# Designing a minibinder for a MarR family regulator

The target is a MarR family winged helix-turn-helix transcriptional regulator from Enterobacterales.

Target sequence: MFSSEISEFRYQLTRLARQLRRISQNDPQSWSRMLVVSAIDRMGNNVTPSELAMAEDIYSSNLAVILRQLEEEGMVERKTDATDRRKTRVRLTEKGCSVLAETPR

Starting binder sequence: SAERFRSMGPLEQVEVLEERLRELEANLDDPRARAIALFRFTFAAMDALEGFDYRVRKLGEEGLLAALDDAAEYSRRLARRRERVARLFGQ

Modelled complex:
């Protein structure tokens, strides 16, 4: 059993994260776009839409809309998979990466 | 990024979160910059929680001892930042 001080610190982190998530969801389209950008980076910046949908628990139809918007904004790009030409891989452009750059050190 | 948070102690986590709040405050009047700053702040908080849980699981007793340094002060600083966020967004 951990000390009450460690439990209190975790509680404060949890409450802050939930508070910020709630506030961010007041603009759900903006929030969903940023979640997808972050996920592409976290997953190695070379993912299929299917892998991304499964990992983020996002309906495939919603993800397709978000990816199209990001592509139109120049944030992501699509490339043919190196090992299976029937598959498309998604990666962040330099513009997309700049949103994530150096947020934590 | 998320890996860095796995090695951060409570003080470092609080300092990052305080900086994210300052960035948000600096950008309140520009909707695009505000949205980016809010995103960075939200994900830093989520990453900090994940990193804390990781350290507890991996370091066990050592992680506990490291976090005891001044956890009460760090908790109070986070609580004050939650209050500030609530005021900024009418919560």
């Amino acid at each position: 059993m951990f000390s009450s001080e460690i439990s209190e610190f975790r509680y404060q982190l949890t409450r802050l994260a939930r508070q910020l998530r709630r506030i961010s969801q007041n603009d759900p389209q903006s929030w969903s776009r940023m979640l997808v950008v972050s996920a592409i980076d976290r997953m190695g910046n070379n993912v299929t839409p299917s892998e991304l949908a499964m990992a983020e628990d996002i309906y495939s139809s919603n993800l397709a809309v978000i990816l199209r918007q990001l592509e139109e904004e120049g944030m992501v790009e699509r490339k043919t998979d190196a090992t299976d030409r029937r598959k498309t891989r998604v990666r962040l452009t330099e513009k997309g990466c700049s949103v994530l750059a150096e947020t934590p050190r | 990024s998320a890996e860095r948070f796995r090695s951060m102690g409570p003080l470092e986590q609080v300092e990052v979160l305080e900086e994210r709040l300052r960035e948000l405050e600096a950008n309140l009047d520009d909707p695009r910059a505000r949205a980016i700053a809010l995103f960075r702040f939200t994900f830093a908080a989520m990453d900090a929680l994940e990193g804390f849980d990781y350290r507890v699981r991996k370091l066990g007793e050592e992680g506990l001892l490291a976090a005891l340094d001044d956890a009460a002060e760090y908790s109070r600083r986070l609580a004050r930042r939650r209050e500030r966020v609530a005021r900024l967004f009418g919560q």

All structures and shifts in binding described here are computed predictions, not measurements.

## Variant 1

Q: Binder R20 grazes target E102 and T103, while binder F52 rests against target I6, F9 and R10. What follows from changing R to K at position 20 and F to I at position 52?

A: The predicted effect is strongly negative, so the starting sequence remains the working design. The binder cannot be placed reliably. Losing the aromatic ring may matter, but neither change is isolated.

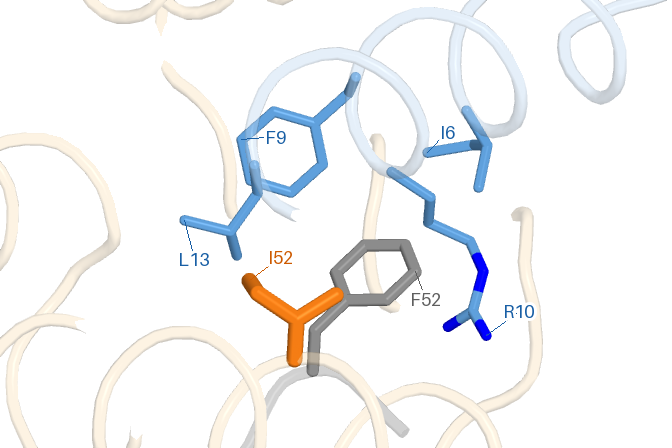
F to I at position 52, with the old side chain gray, the new one orange and target I6, F9, R10 and L13 blue. Throughout, dashed lines are the polar contacts of just the one model drawn; some don't hold up in repeat predictions, and the text doesn't count them.

## Variant 2

Q: Binder F41 touches target L16 and L20, binder F43 meets target W31, L35 and S38, and binder A66 has no stable partner. How do F to L at position 41, F to R at position 43 and A to E at position 66 fare?

A: They are predicted to be tolerated, but are not kept. L41 retains only target L20, while R43 and E66 make no lasting contact. Both rings appear dispensable here.

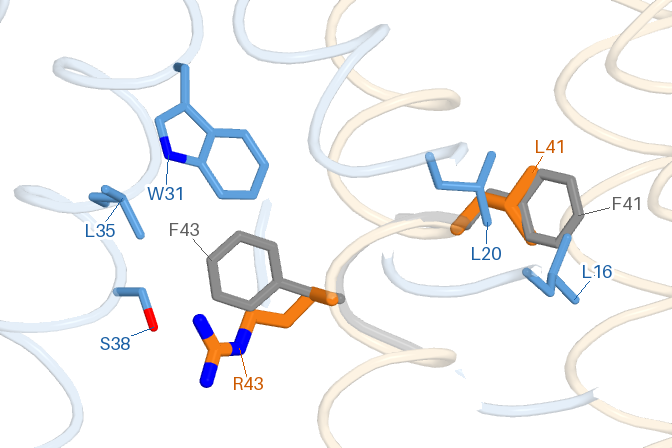
F to L at position 41 and F to R at position 43, with target L16, L20, W31, L35 and S38.

## Variant 3

Q: Binder L49 lies against target R10, L13 and T14. What if L to A at position 49 accompanies F to R at position 43, which removes the ring beside target W31?

A: The variant scores about level with the working design, which stays. A49 still reaches target L13, and R43 skims target S38, suggesting that neither position needs a large hydrophobic group.

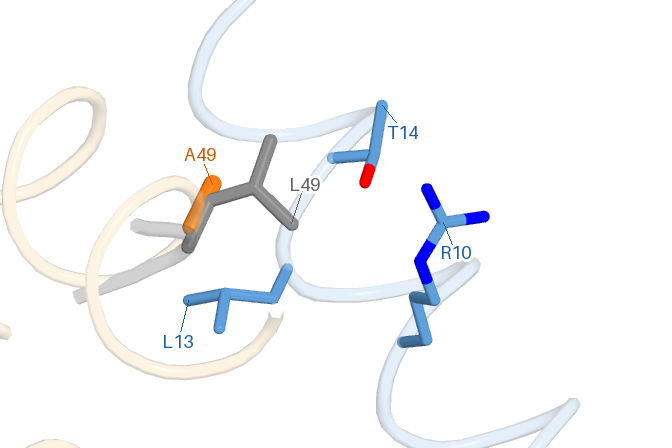
L to A at position 49, with target R10, L13 and T14.

## Variant 4

Q: Binder R40 hydrogen-bonds to target S98, V99 and T103, and binder Y74 touches target F9. Binder R82 hydrogen-bonds to target Q12 and lies along R15 and L16. What comes of R to M at position 40, Y to F at position 74 and R to K at position 82?

A: The set is predicted to weaken binding greatly and is dropped. No dependable bound arrangement emerges. Losing the arginines' hydrogen bonds could contribute, though no single change can be blamed.

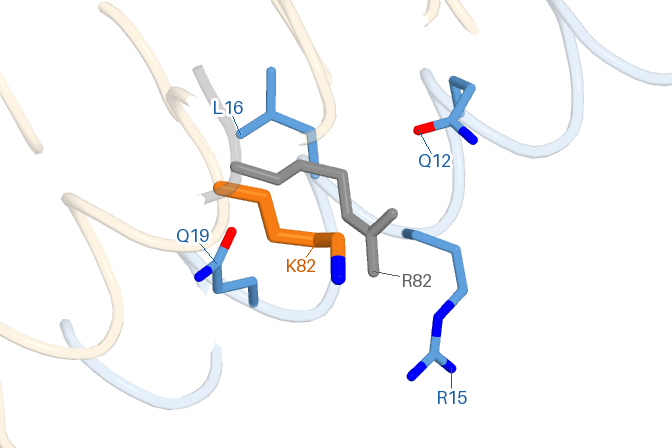
R to K at position 82, overlaid on the earlier design's pose, with target Q12, R15, L16 and Q19.

## Variant 5

Q: Binder R32 has no regular target partner. What does R to M at position 32 do alongside F to R at position 43 and L to A at position 49, which replace neighbours of target W31 and L13, respectively?

A: The modelled interface improves, and all three changes enter the working design. M32 nestles against target M34, E73 and M75, while R43 and A49 make little or no contact. Only M32 separates this from variant 3, so its flexible nonpolar side chain probably supplies the gain.

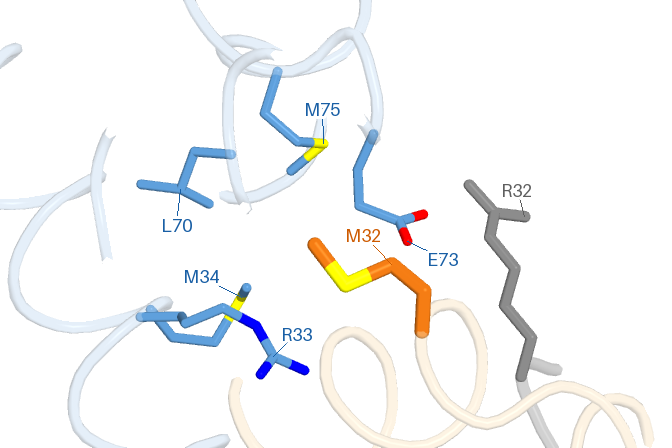
R to M at position 32, with target R33, M34, L70, E73 and M75.

## Variant 6

Q: Binder M46 leans on target R21. What is the effect of M to Q at position 46?

A: It is predicted to be highly damaging and is discarded. Q46 only brushes target A17, R21 and W31, and binder T42 also loses target R21. In this background, a polar amide may cover the arginine's hydrocarbon stem less well than methionine.

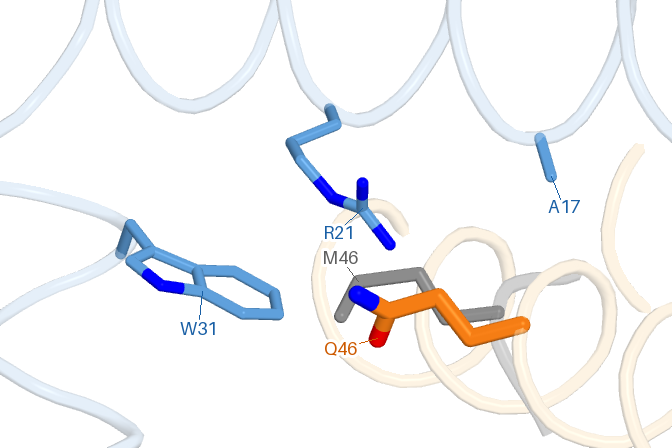
M to Q at position 46, with target A17, R21 and W31.

## Variant 7

Q: Binder R40 now hydrogen-bonds to the backbone of target S98 and touches V99. How does R to N at position 40 compare?

A: Predicted binding is essentially unchanged, and R40 stays. N40 bonds to the backbone of target V99 and meets A101, so a shorter polar group can apparently do similar work.

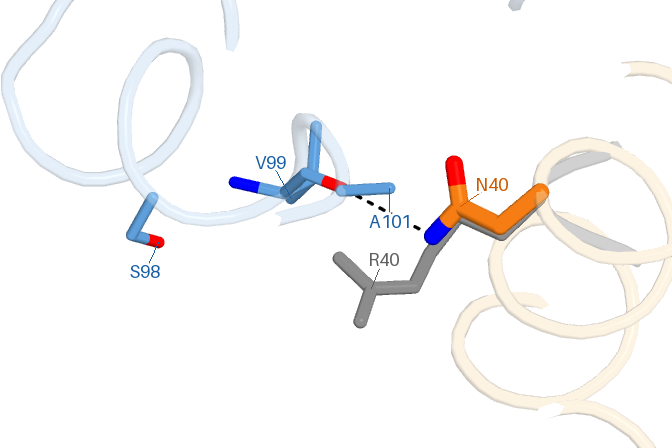
R to N at position 40, with target S98, V99 and A101.

## Variant 8

Q: Binder R43 has no persistent target contact at this stage. What happens with R to K at position 43?

A: The predicted effect is neutral, and the working design keeps arginine. K43 also lacks a partner, which probably explains why exchanging these positive residues matters little.

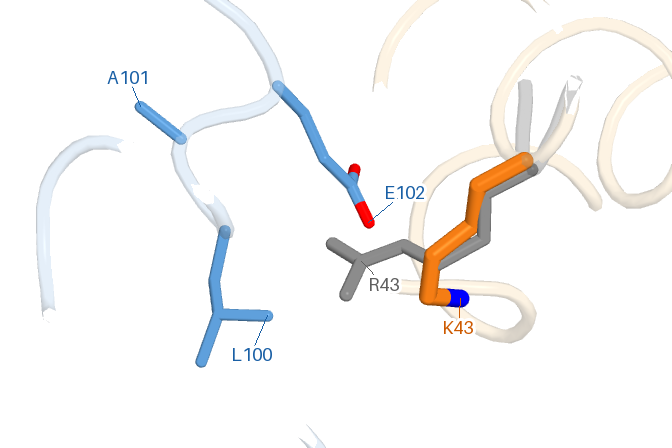
R to K at position 43, with target L100, A101 and E102.

## Variant 9

Q: Binder I36 and F39 both contact target M34 and V99, with F39 also reaching target W31. Binder L65 meets target I6. What results from I to V at position 36, F to Y at position 39 and L to M at position 65?

A: The variant scores far below the working design and is set aside. Its placement on the target is uncertain. A tyrosine hydroxyl might suit this nonpolar patch poorly, but the other changes could also be responsible.

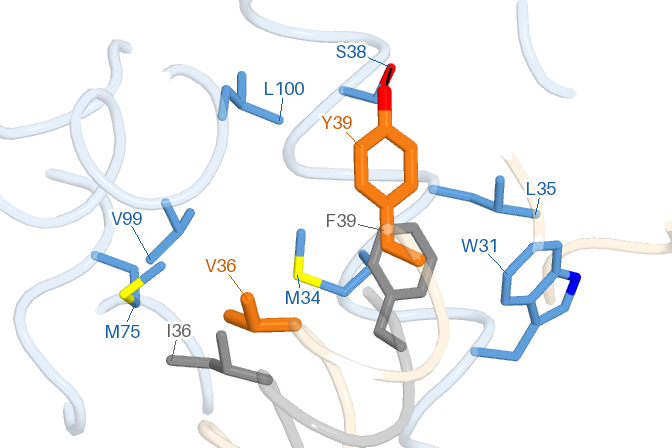
I to V at position 36 and F to Y at position 39, with target residues including W31, M34 and V99.

## Variant 10

Q: Binder M46 contacts target R21, whereas binder A67 has no consistent partner. How does M to Q at position 46 fare together with A to F at position 67?

A: The pair is predicted to be advantageous, and both changes carry forward. Q46 only grazes target A17 and R21, but F67 settles against target I6 and F9. Comparison with variant 6 credits F67, whose added hydrophobic contact seems to outweigh any cost of glutamine.

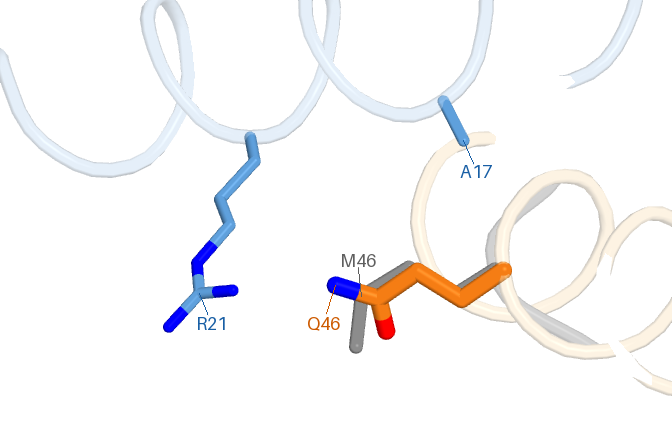
M to Q at position 46, with target A17 and R21.

## Variant 11

Q: Binder M32 touches target E73, binder F41 spans target L16 and L20, and binder K58 has no stable contact. What follows from M to R at position 32, F to L at position 41 and K to S at position 58?

A: The modelled interface deteriorates, so none is kept. R32 forms a salt bridge with target E73 but approaches the positive target R33. L41 loses target L16, and S58 remains unengaged. Charge repulsion is a plausible cause, though it is not isolated.

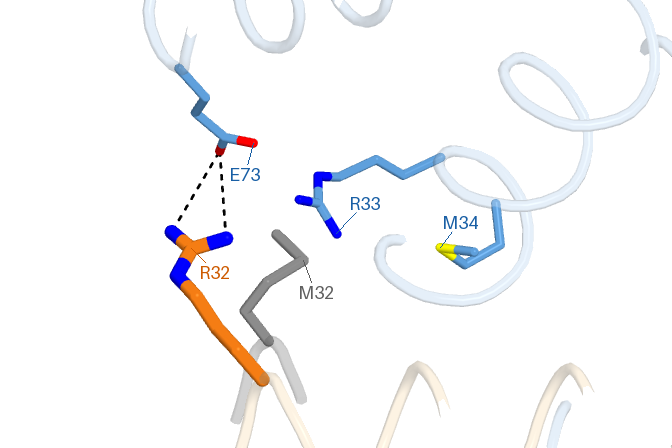
M to R at position 32, with target R33, M34 and E73.

## Variant 12

Q: What does F to L at position 41 do alone, removing the binder's ring from target L16 and L20?

A: The change is predicted to be tolerated, though it is not adopted. L41 holds on to target L20, which seems sufficient. This points to the other changes in variant 11, most plausibly binder R32.

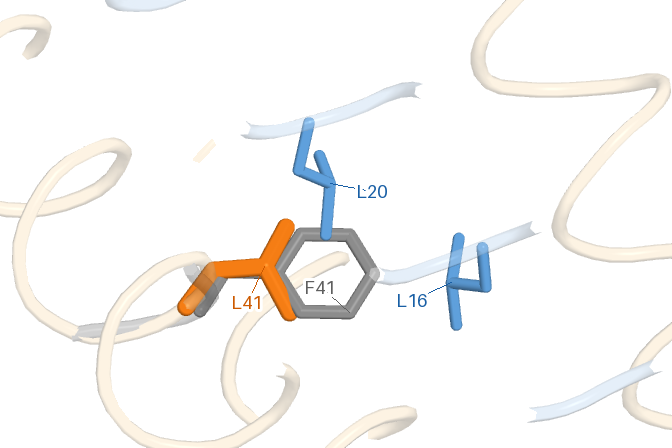
F to L at position 41, with target L16 and L20.

## Variant 13

Q: V16, in the binder's second helix, makes no sustained target contact. What comes of V to D at position 16?

A: It is predicted to strengthen binding and joins the working design. D16 has no steady partner either, while binder F5 gains contacts with target E102, T103 and P104. The effect may be indirect, since contacts at position 16 do not explain it.

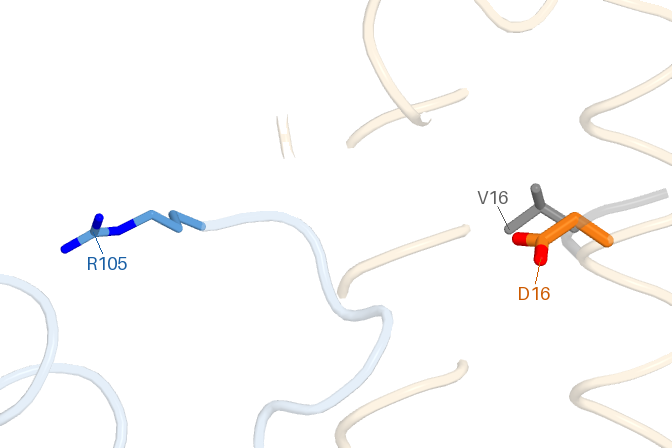
V to D at position 16, with target R105.

## Variant 14

Q: Binder F39 sits against target W31 and M34. How does F to L at position 39 fare?

A: The modelled interface deteriorates sharply, and F39 stays. L39 keeps target M34 but loses W31, and binder R4 and F5 lose contacts around target E102. Leucine probably lacks the reach and flat face needed to engage the tryptophan.

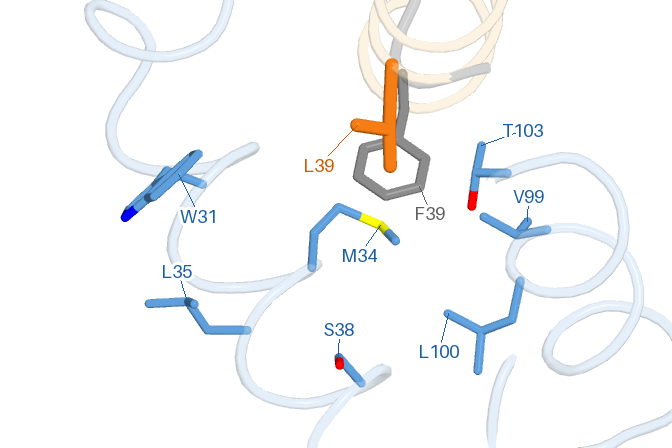
F to L at position 39, with target residues including W31, M34 and L35.

## Variant 15

Q: Binder L78 fits among target F9, Q12 and L13. What is the effect of L to R at position 78?

A: This change is predicted to be severely damaging and is not retained. There is no trustworthy model of the new contacts, but burying a charge in this largely nonpolar site is likely costly.

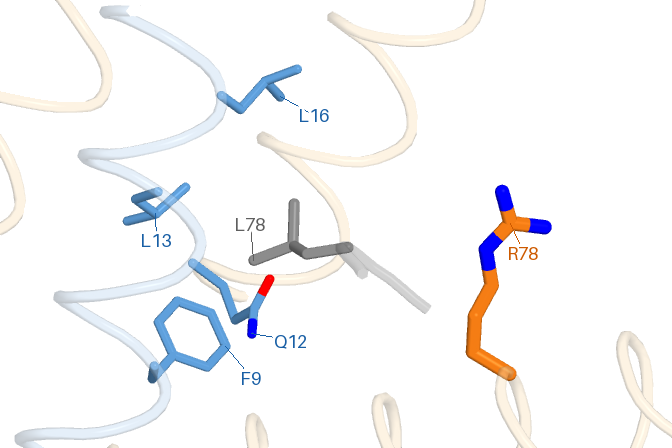
L to R at position 78, overlaid on the earlier design's pose, with target F9, Q12, L13 and L16.

## Variant 16

Q: Binder R82 hydrogen-bonds to target Q12 and, through its backbone, to target Q19. It also lies against target L16 and the similarly charged R15. What happens with R to W at position 82?

A: The variant scores far below the working design, which stands. No reliable complex is predicted. Tryptophan removes the like-charge pairing, but its rigid bulk probably cannot reproduce arginine's fit and hydrogen bonding.

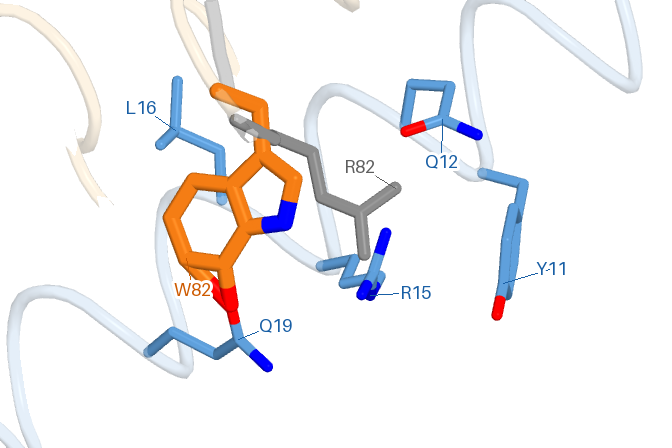
R to W at position 82, with target Y11, Q12, R15, L16 and Q19.

## The final design and the target's preferences

The best design is variant 13, which scores far above the start in predicted binding. It carries V to D at position 16, R to M at position 32, F to R at position 43, M to Q at position 46, L to A at position 49 and A to F at position 67.

Final binder sequence: SAERFRSMGPLEQVEDLEERLRELEANLDDPMARAIALFRFTRAAQDAAEGFDYRVRKLGEEGLLAFLDDAAEYSRRLARRRERVARLFGQ

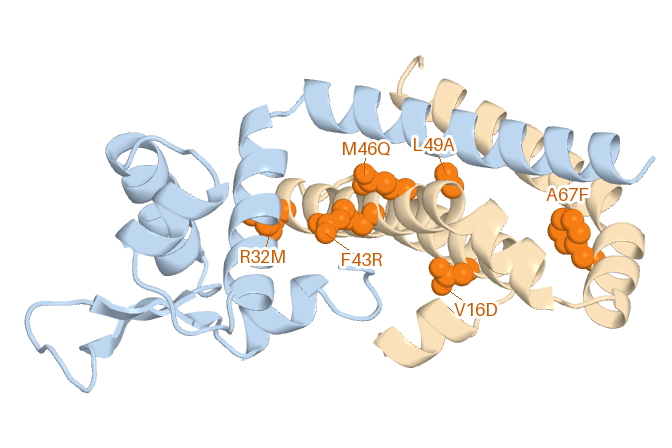
The final complex, with the target pale blue, the binder pale orange and side chains that differ from the start as orange spheres.

The predictions favor a largely hydrophobic face on the binder's third and fourth helices. Binder F52, F67 and L78 gather around target F9, binder F39 meets target W31 and M34, and binder M32 reaches target E73 and M75. The clearest support is for phenylalanine at 39 and 67, methionine at 32 and leucine at 78. Among polar binder residues, they favor arginine at 82, bonded to target Q12, and aspartate at 16, whose role is unexplained.

Other binder positions appear more permissive: 40 accepts arginine or asparagine for bonding to the target backbone, 41 phenylalanine or leucine, 43 phenylalanine, arginine or lysine, and 49 leucine or alanine.

The predictions disfavor leucine at binder position 39, arginine at 78, tryptophan at 82, and glutamine at 46 without phenylalanine at 67. Arginine at 32, beside target R33, is probably also best avoided.